A binder for this site on a protein adenylyltransferase from an unclassified Frigoribacterium has to satisfy two kinds of chemistry at once. The site's helices and loops present leucines, alanines and a phenylalanine that can be shielded from water, but among them lie aspartates and a glutamate, whose charges are costly to bury without a partner.

The target sequence is: MTVDPYYWPGTVVLANAFDIHDADELRRVEDDLAGTVLALLDAVDLPDEYGRELLCAIHSTVFGLIYPWAGRLRTVGITKGVGSFTPPEHLDAALHRFEDDLAEAPDGSDRPAFVAALARLYRDLNHVHPFREGNGRAQRAFWDLWCHEEGYRLDWASVTKDENDSACRAGDDGDLGPLEAMFDRVLLRAS

The starting minibinder, 64 residues long, is: MDIFEKNLEMLKKIAEKFKEKKPEENKEEIDELFEIIDNMPDYDKEEQKKKIKKMLKIFRKLLE

Folding the sequences together gives this model.
């Protein structure tokens, strides 16, 4: 049986800089700390180019006070439901392909094309799932920055976890319709 | 190097941006941020945890 190197030994609680061994306490402290840093992110100097470096810098910034591994790609596999996220040995190649696809995306002047590209790229990055934890918050911040460059903002408050996960599962099965509908609803003009 | 110390430069840059934007407002809070940053290496681990949490509370207040 493989021991997860991210947990405190003999537990299922992530090792952390605050020496918290209780799962509920860690969740509360993590939400508070990460949420505060997310709100400060526009004051942080981040890489200019959209891709792996920016995503890792966001994760390092948001989670760096909590986890010593913040900003680094995971070394273990992660399952969700009946499927699995990208195997750790394939993360480098998957992120390289993601960067190439992102560079080819249309700009925000053609909103329907932008929404379609966002849906596909969002599904792809969600499947990559590059960190041991904190993927959702880091990825949302990444997409917020990308969309804001094109004059948009994303209304994440209108999206539940269940809606997001269901839309991503449909996308993994080859049906981007739910993700496109979700982003068509939540992609708003920034001004 | 301690995880809190590794992240001090990020926290300092954020505090500097608040100081530059509104130097007269929230002066007491901003001064407290820099005092914590300057003294972080001298705190023991338990005090460092408390000071990080206090800094983030101050930052949340500055965002209001």
């Amino acid at each position: 049986m493989t021991v997860d190197p991210y947990y405190w030994p003999g537990t299922v609680v992530l090792a952390n800089a605050f020496d918290i061994h209780d799962a509920d306490e860690l969740r509360r402290v993590e939400d508070d700390l990460a949420g505060t840093v997310l709100a400060l992110l526009d004051a942080v100097d981040l890489p200019d180019e959209y891709g792996r470096e920016l995503l890792c810098a966001i994760h390092s910034t948001v989670f760096g006070l909590i986890y010593p591994w913040a900003g680094r790609l995971r070394t273990v596999g992660i399952t969700k439901g009946v499927g699995s996220f990208t195997p750790p040995e394939h993360l480098d190649a998957a992120l390289h392909r993601f960067e190439d696809d992102l560079a080819e995306a249309p700009d925000g002047s053609d909103r329907p094309a932008f929404v379609a590209a966002l849906a596909r790229l969002y599904r792809d990055l969600n499947h990559v799932h590059p960190f041991r934890e904190g993927n959702g918050r880091a990825q949302r911040a990444f997409w917020d920055l990308w969309c804001h460059e094109e004059g948009y903002r994303l209304d994440w408050a209108s999206v539940t976890k269940d809606e997001n996960d269901s839309a991503c599962r449909a996308g993994d099965d080859g049906d981007l319709g739910p993700l496109e509908a979700m982003f068509d609803r939540v992609l708003l003009r920034a001004s | 190097m301690d995880i809190f110390e590794k992240n001090l430069e990020m926290l300092k840059k954020i505090a500097e941006k608040f100081k530059e934007k509104k130097p007269e407002e929230n002066k007491e809070e901003i001064d407290e941020l820099f005092e914590i940053i300057d003294n972080m290496p001298d705190y023991d681990k338990e005090e460092q945890k408390k000071k990080i949490k206090k800094m983030l509370k101050i930052f949340r207040k500055l965002l209001e």

All structures here are predicted, and each verdict on binding comes from a computed assessment of the interface rather than from a measurement. The binder meets the target with helices 1 and 3. Each design is made from the current lead, initially the starting sequence, and is compared with it. An edit is carried forward only if it comes out ahead.

## Design 1: K45→P

Binder K45, in helix 3, has no stable contact with the target. Replacing it with proline brings a predicted loss. Proline finds no partner either, and the distant salt bridge between binder K13 and target D45 disappears. Lacking a backbone NH, proline may disturb the helix.

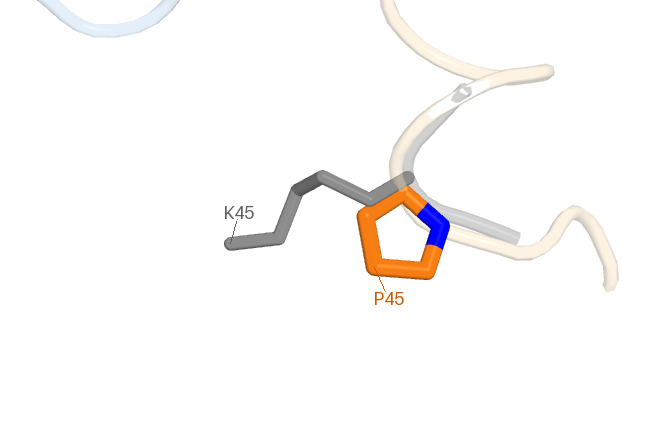
K45→P is shown with the old side chain in gray and the new in orange; target residues, blue in these close-ups, are too distant to appear here. Dashes in these pictures mark polar contacts in a single prediction; the text counts only contacts that most of the models share.

## Design 2: L63→R

Arginine replaces binder L63, which rests against target A39 and L40 near the end of helix 3. The predicted effect is strongly negative. Arginine lies against target G35 and T36 instead, hydrogen bonding to the G35 backbone, while binder K17 loses its polar links to target A43 and D45. The new bond probably cannot repay the lost nonpolar fit.

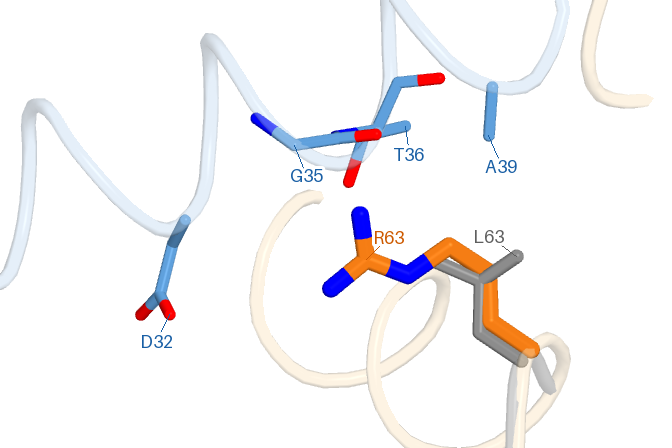
L63→R is shown with target D32, G35, T36 and A39, the old binder superimposed on the new pose.

## Design 3: R60→Y

Binder R60, in helix 3, forms a salt bridge with target D32 and both touches and hydrogen bonds to T36. With tyrosine there, the design comes out far behind in the prediction. It cannot be placed reliably on the target, plausibly because a neutral ring cannot reproduce the charge pairing.

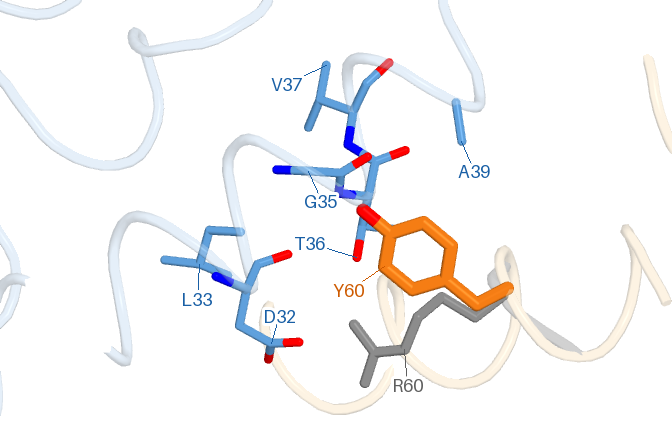
R60→Y is overlaid on the earlier design's pose, near target D32, L33, T36 and A39.

## Design 4: N7→Q

In helix 1, binder N7 lies against target G64 and L65 and hydrogen bonds to the G64 backbone. Lengthening it to glutamine gives a predicted loss. Glutamine keeps those neighbours but bonds to the backbone of target T61. Binder I3 and F4 lose target A17, and I3 also loses Y67, suggesting that the extra length shifts the start of the helix.

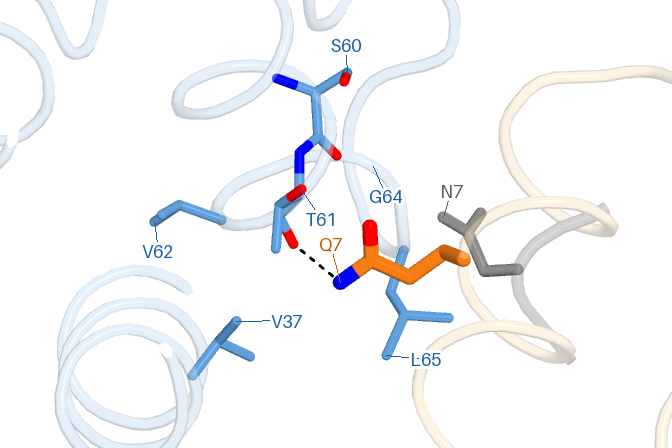
N7→Q is shown among target S60, T61, G64 and L65.

## Design 5: N7→L

The same binder asparagine, bonded to the backbone of target G64, now becomes leucine. A large predicted loss follows, and no dependable bound arrangement emerges. Leucine is similar in size but its side chain cannot hydrogen bond, so polarity seems to matter here even more than length.

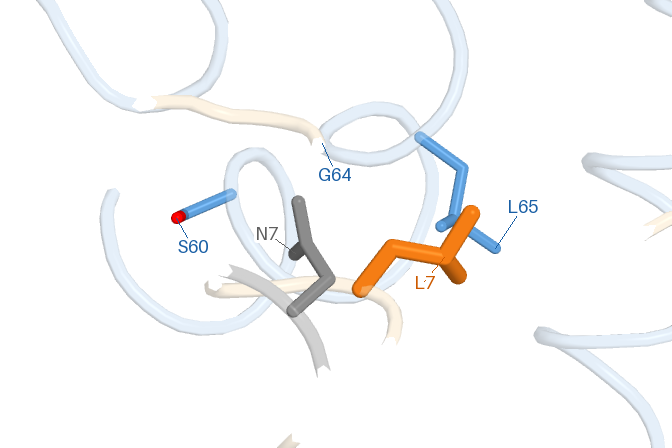
N7→L is overlaid on the earlier design's pose, beside target S60, G64 and L65.

## Design 6: E46→K

Binder E46, in helix 3, holds a negative charge close to that of target D19, and lysine reverses it. The predicted effect is positive, making this the current lead. Lysine has no lasting target contact, so relief of repulsion is the likely cause. Helix 1 also resettles: binder I3 trades target A17 and Y67 for S60 and A70, binder F4 gains target L65, and binder N7 loses its bond to target G64.

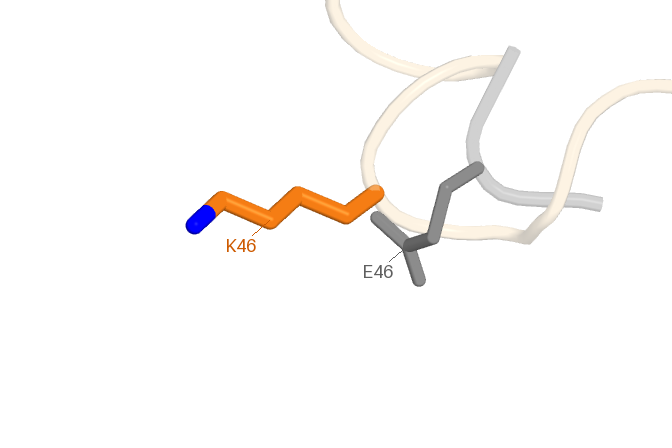
E46→K is shown with no target residue near enough to draw.

## Design 7: K45→P

In the current lead, binder K45 grazes target A17 and D19. Proline at this position comes out behind in the prediction. It brushes the same residues and target F18, so the contacts explain little, and a backbone penalty would fit both proline designs.

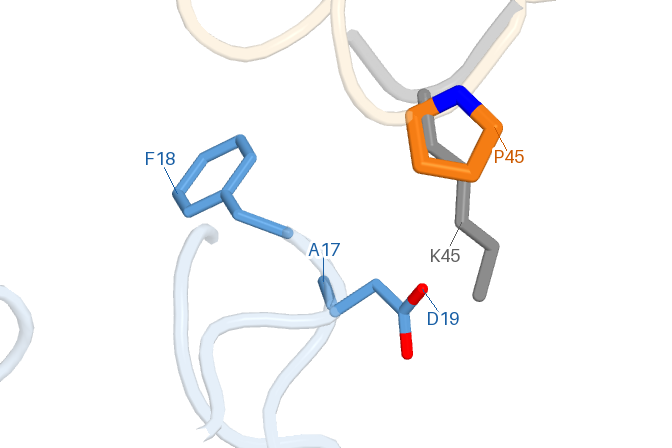
K45→P is shown beside target A17, F18 and D19.

## Design 8: Q48→E

Glutamate replaces binder Q48, a helix 3 residue in marginal contact with target F18. The result is a predicted loss. Glutamate has no steady partner, and although binder K53 gains target F18, binder F4, L8 and K49 lose target F18, L65 and I20, respectively. Added negative charge may be unwelcome near this acidic surface.

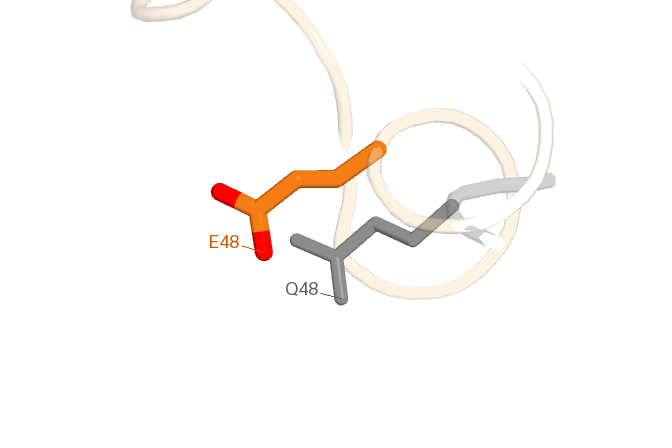
Q48→E is shown without target residues, none being close enough.

## Design 9: F59→D

Binder F59, in helix 3, leans on target L40. Changing it to aspartate has a strongly negative predicted effect, leaving the binder's placement uncertain. A short, charged side chain presumably cannot cover the leucine and is costly to remove from water.

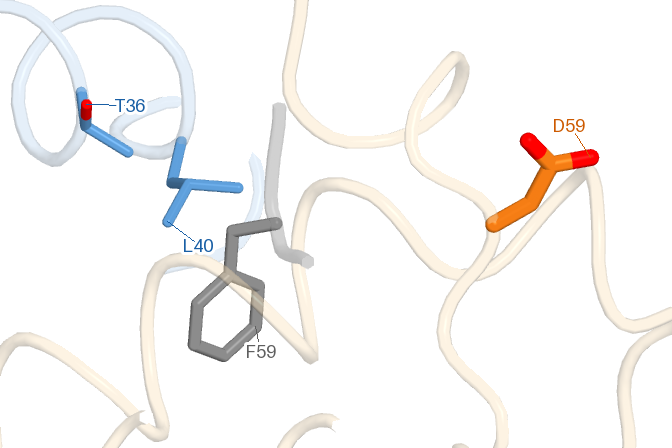
F59→D is overlaid on the earlier design's pose, with target T36 and L40.

## Design 10: F4→L

Early in helix 1, the ring of binder F4 contacts target F18 and L65. The leucine version comes out far behind in the prediction. It only skims target L65, and other contacts rearrange, with binder L8 also losing L65. Nonpolar character alone appears insufficient without the ring's reach.

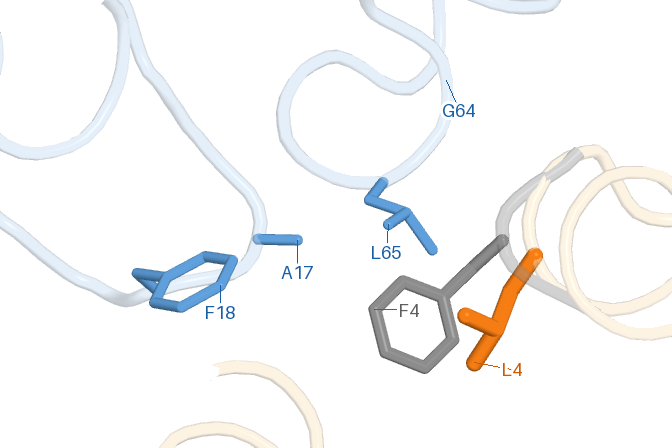
F4→L is shown with target A17, F18, G64 and L65.

## Design 11: L56→F

Phenylalanine replaces binder L56, which sits in helix 3 against target D32, L33 and T36. The predicted loss is large. The ring keeps target L33 and T36 and reaches V37 and L65, but binder R60 loses its hydrogen bond to target T36, and binder K49 loses target I20. The added bulk may push its neighbours out of position.

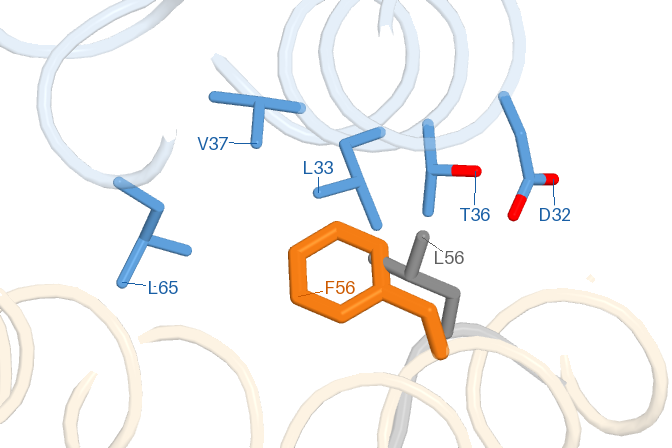
L56→F is shown among target D32, L33, T36, V37 and L65.

## Design 12: L63→N

Binder L63, still against target A39 and L40, becomes asparagine. This design falls far behind in the prediction and has no well-defined placement. A polar amide is probably a poor match for those hydrocarbon side chains.

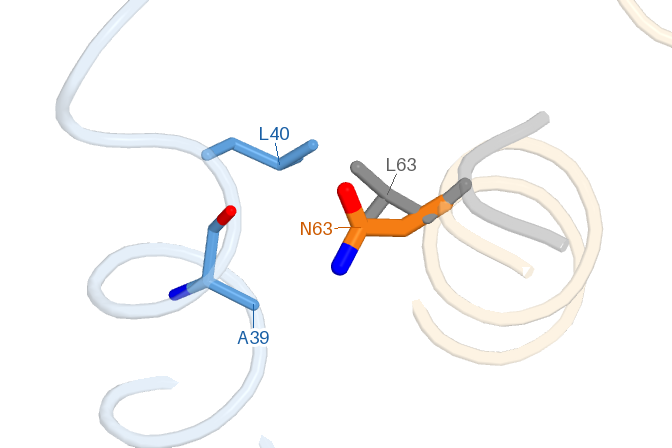
L63→N is shown beside target A39 and L40.

## Design 13: L63→M

Methionine now takes the place of binder L63 next to target A39 and L40. The predicted effect is negative. Both contacts survive, which may be why the loss is milder than with arginine or asparagine. The contacts do not explain the remaining deficit, though methionine's flexibility could contribute.

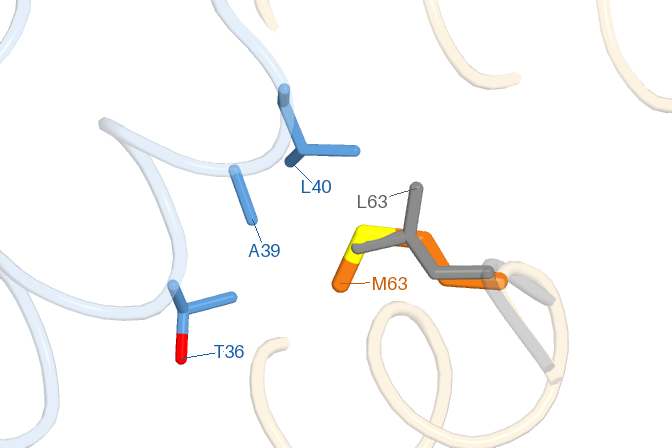
L63→M is shown with target T36, A39 and L40.

## Design 14: R60→Y

With E46→K in place, binder R60 still pairs with target D32 and hydrogen bonds to T36. Substituting tyrosine produces a large predicted loss. Tyrosine makes no persistent target contact, and binder L56 loses target D32, supporting the inference that arginine's polar links secure this part of helix 3.

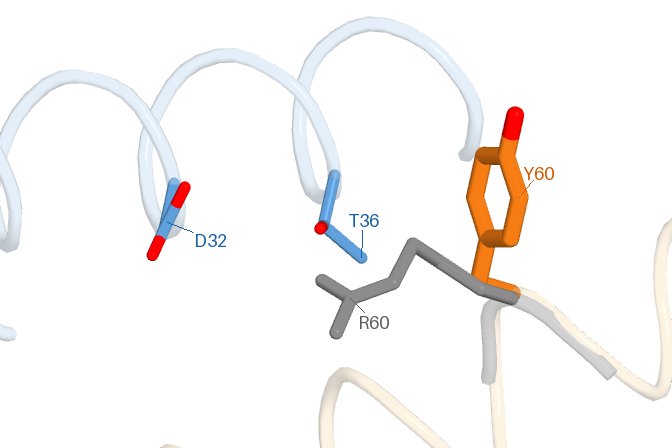
R60→Y is shown near target D32 and T36.

## Design 15: F4→G

Glycine removes the side chain with which binder F4 meets target F18 and L65. The predicted effect is strongly negative, and no reliable complex emerges. As with leucine, the missing ring is the likely cause, and glycine may also loosen the helix.

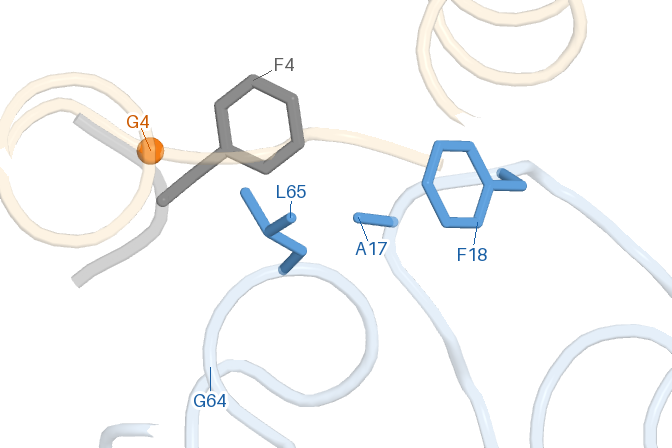
F4→G is overlaid on the earlier design's pose, with target A17, F18, G64 and L65.

## Design 16: I14→V

Binder I14, in helix 1, touches target L40 and A43, and valine shortens it by one carbon. The design comes out far ahead in the prediction and becomes the current lead. Valine keeps both partners, while binder K17 gains contact with target A43 and binder F4 loses target F18. A smaller side chain may let the helix sit closer, although the contacts hardly account for so large a gain.

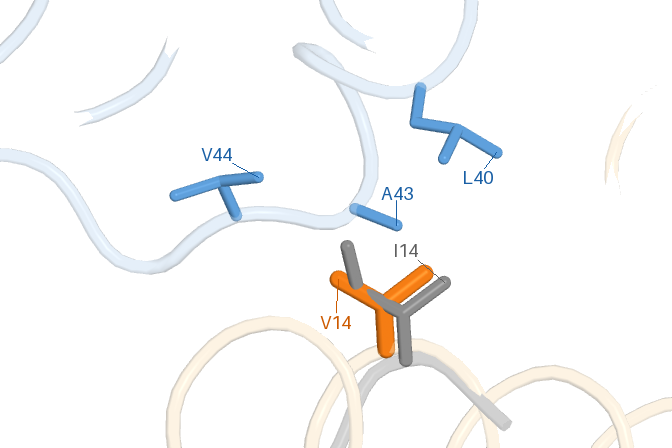
I14→V is shown with target L40, A43 and V44.

## Design 17: K49→L

Binder K49, in helix 3, lies along target F18 and I20 and forms a salt bridge with target E25. Exchanging it for leucine yields a predicted gain, and the edit is kept. Leucine gives up the salt bridge, retains target F18 and I20, and adds V29. Binder F4 regains target F18, while binder N7 loses a bond to the backbone of target T61. Covering this nonpolar patch is probably worth more than the ion pair.

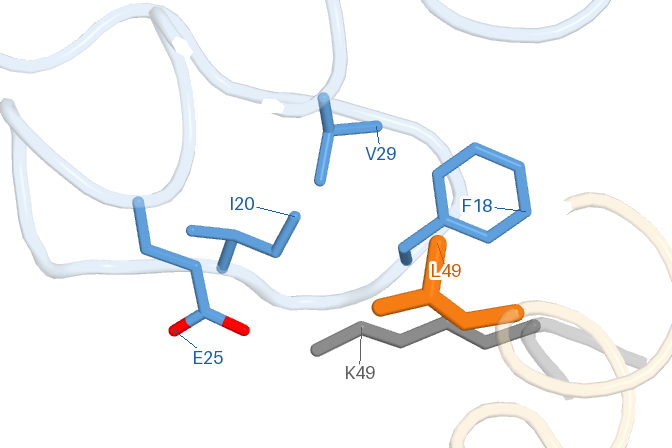
K49→L is shown among target F18, I20, E25 and V29.

## The resulting interface

The best design overall carries I14→V + E46→K + K49→L. It comes out far ahead of the start in the prediction, and its interface is modelled with confidence.

Its sequence is: MDIFEKNLEMLKKVAEKFKEKKPEENKEEIDELFEIIDNMPDYDKKEQLKKIKKMLKIFRKLLE

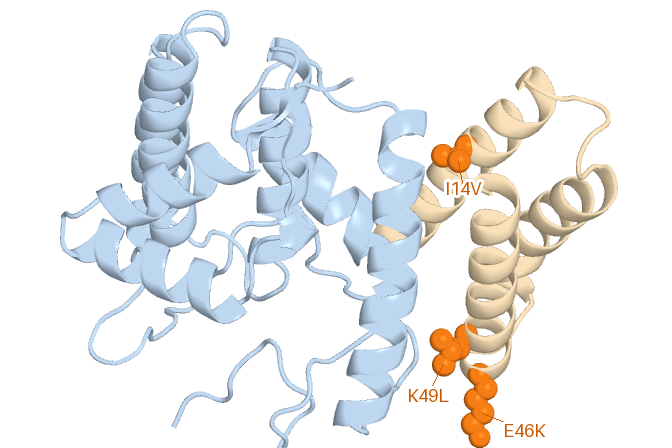
The final complex is shown with the target in pale blue, the binder in pale orange and the side chains of I14→V + E46→K + K49→L as orange spheres.

The predictions favor nonpolar side chains of carefully matched size. Around target F18 and L65, they prefer an aromatic ring at binder position 4, with leucine at 49 covering target F18, I20 and V29. Along the target helix bearing L33, A39, L40 and A43, they prefer leucine at binder positions 56 and 63, phenylalanine at 59 and the compact valine at 14.

Polar residues are favored where they fit a specific partner: asparagine at binder position 7 bonds to the target backbone, at S60 in the final design, and arginine at binder position 60 engages target D32 and T36. The changes to avoid, on these predictions, are negative charge at binder positions 46 and 48, proline at 45, a smaller residue at 4, extra bulk at 56, polar or charged residues at 59 and 63, and loss of the short amide at 7 or the arginine at 60.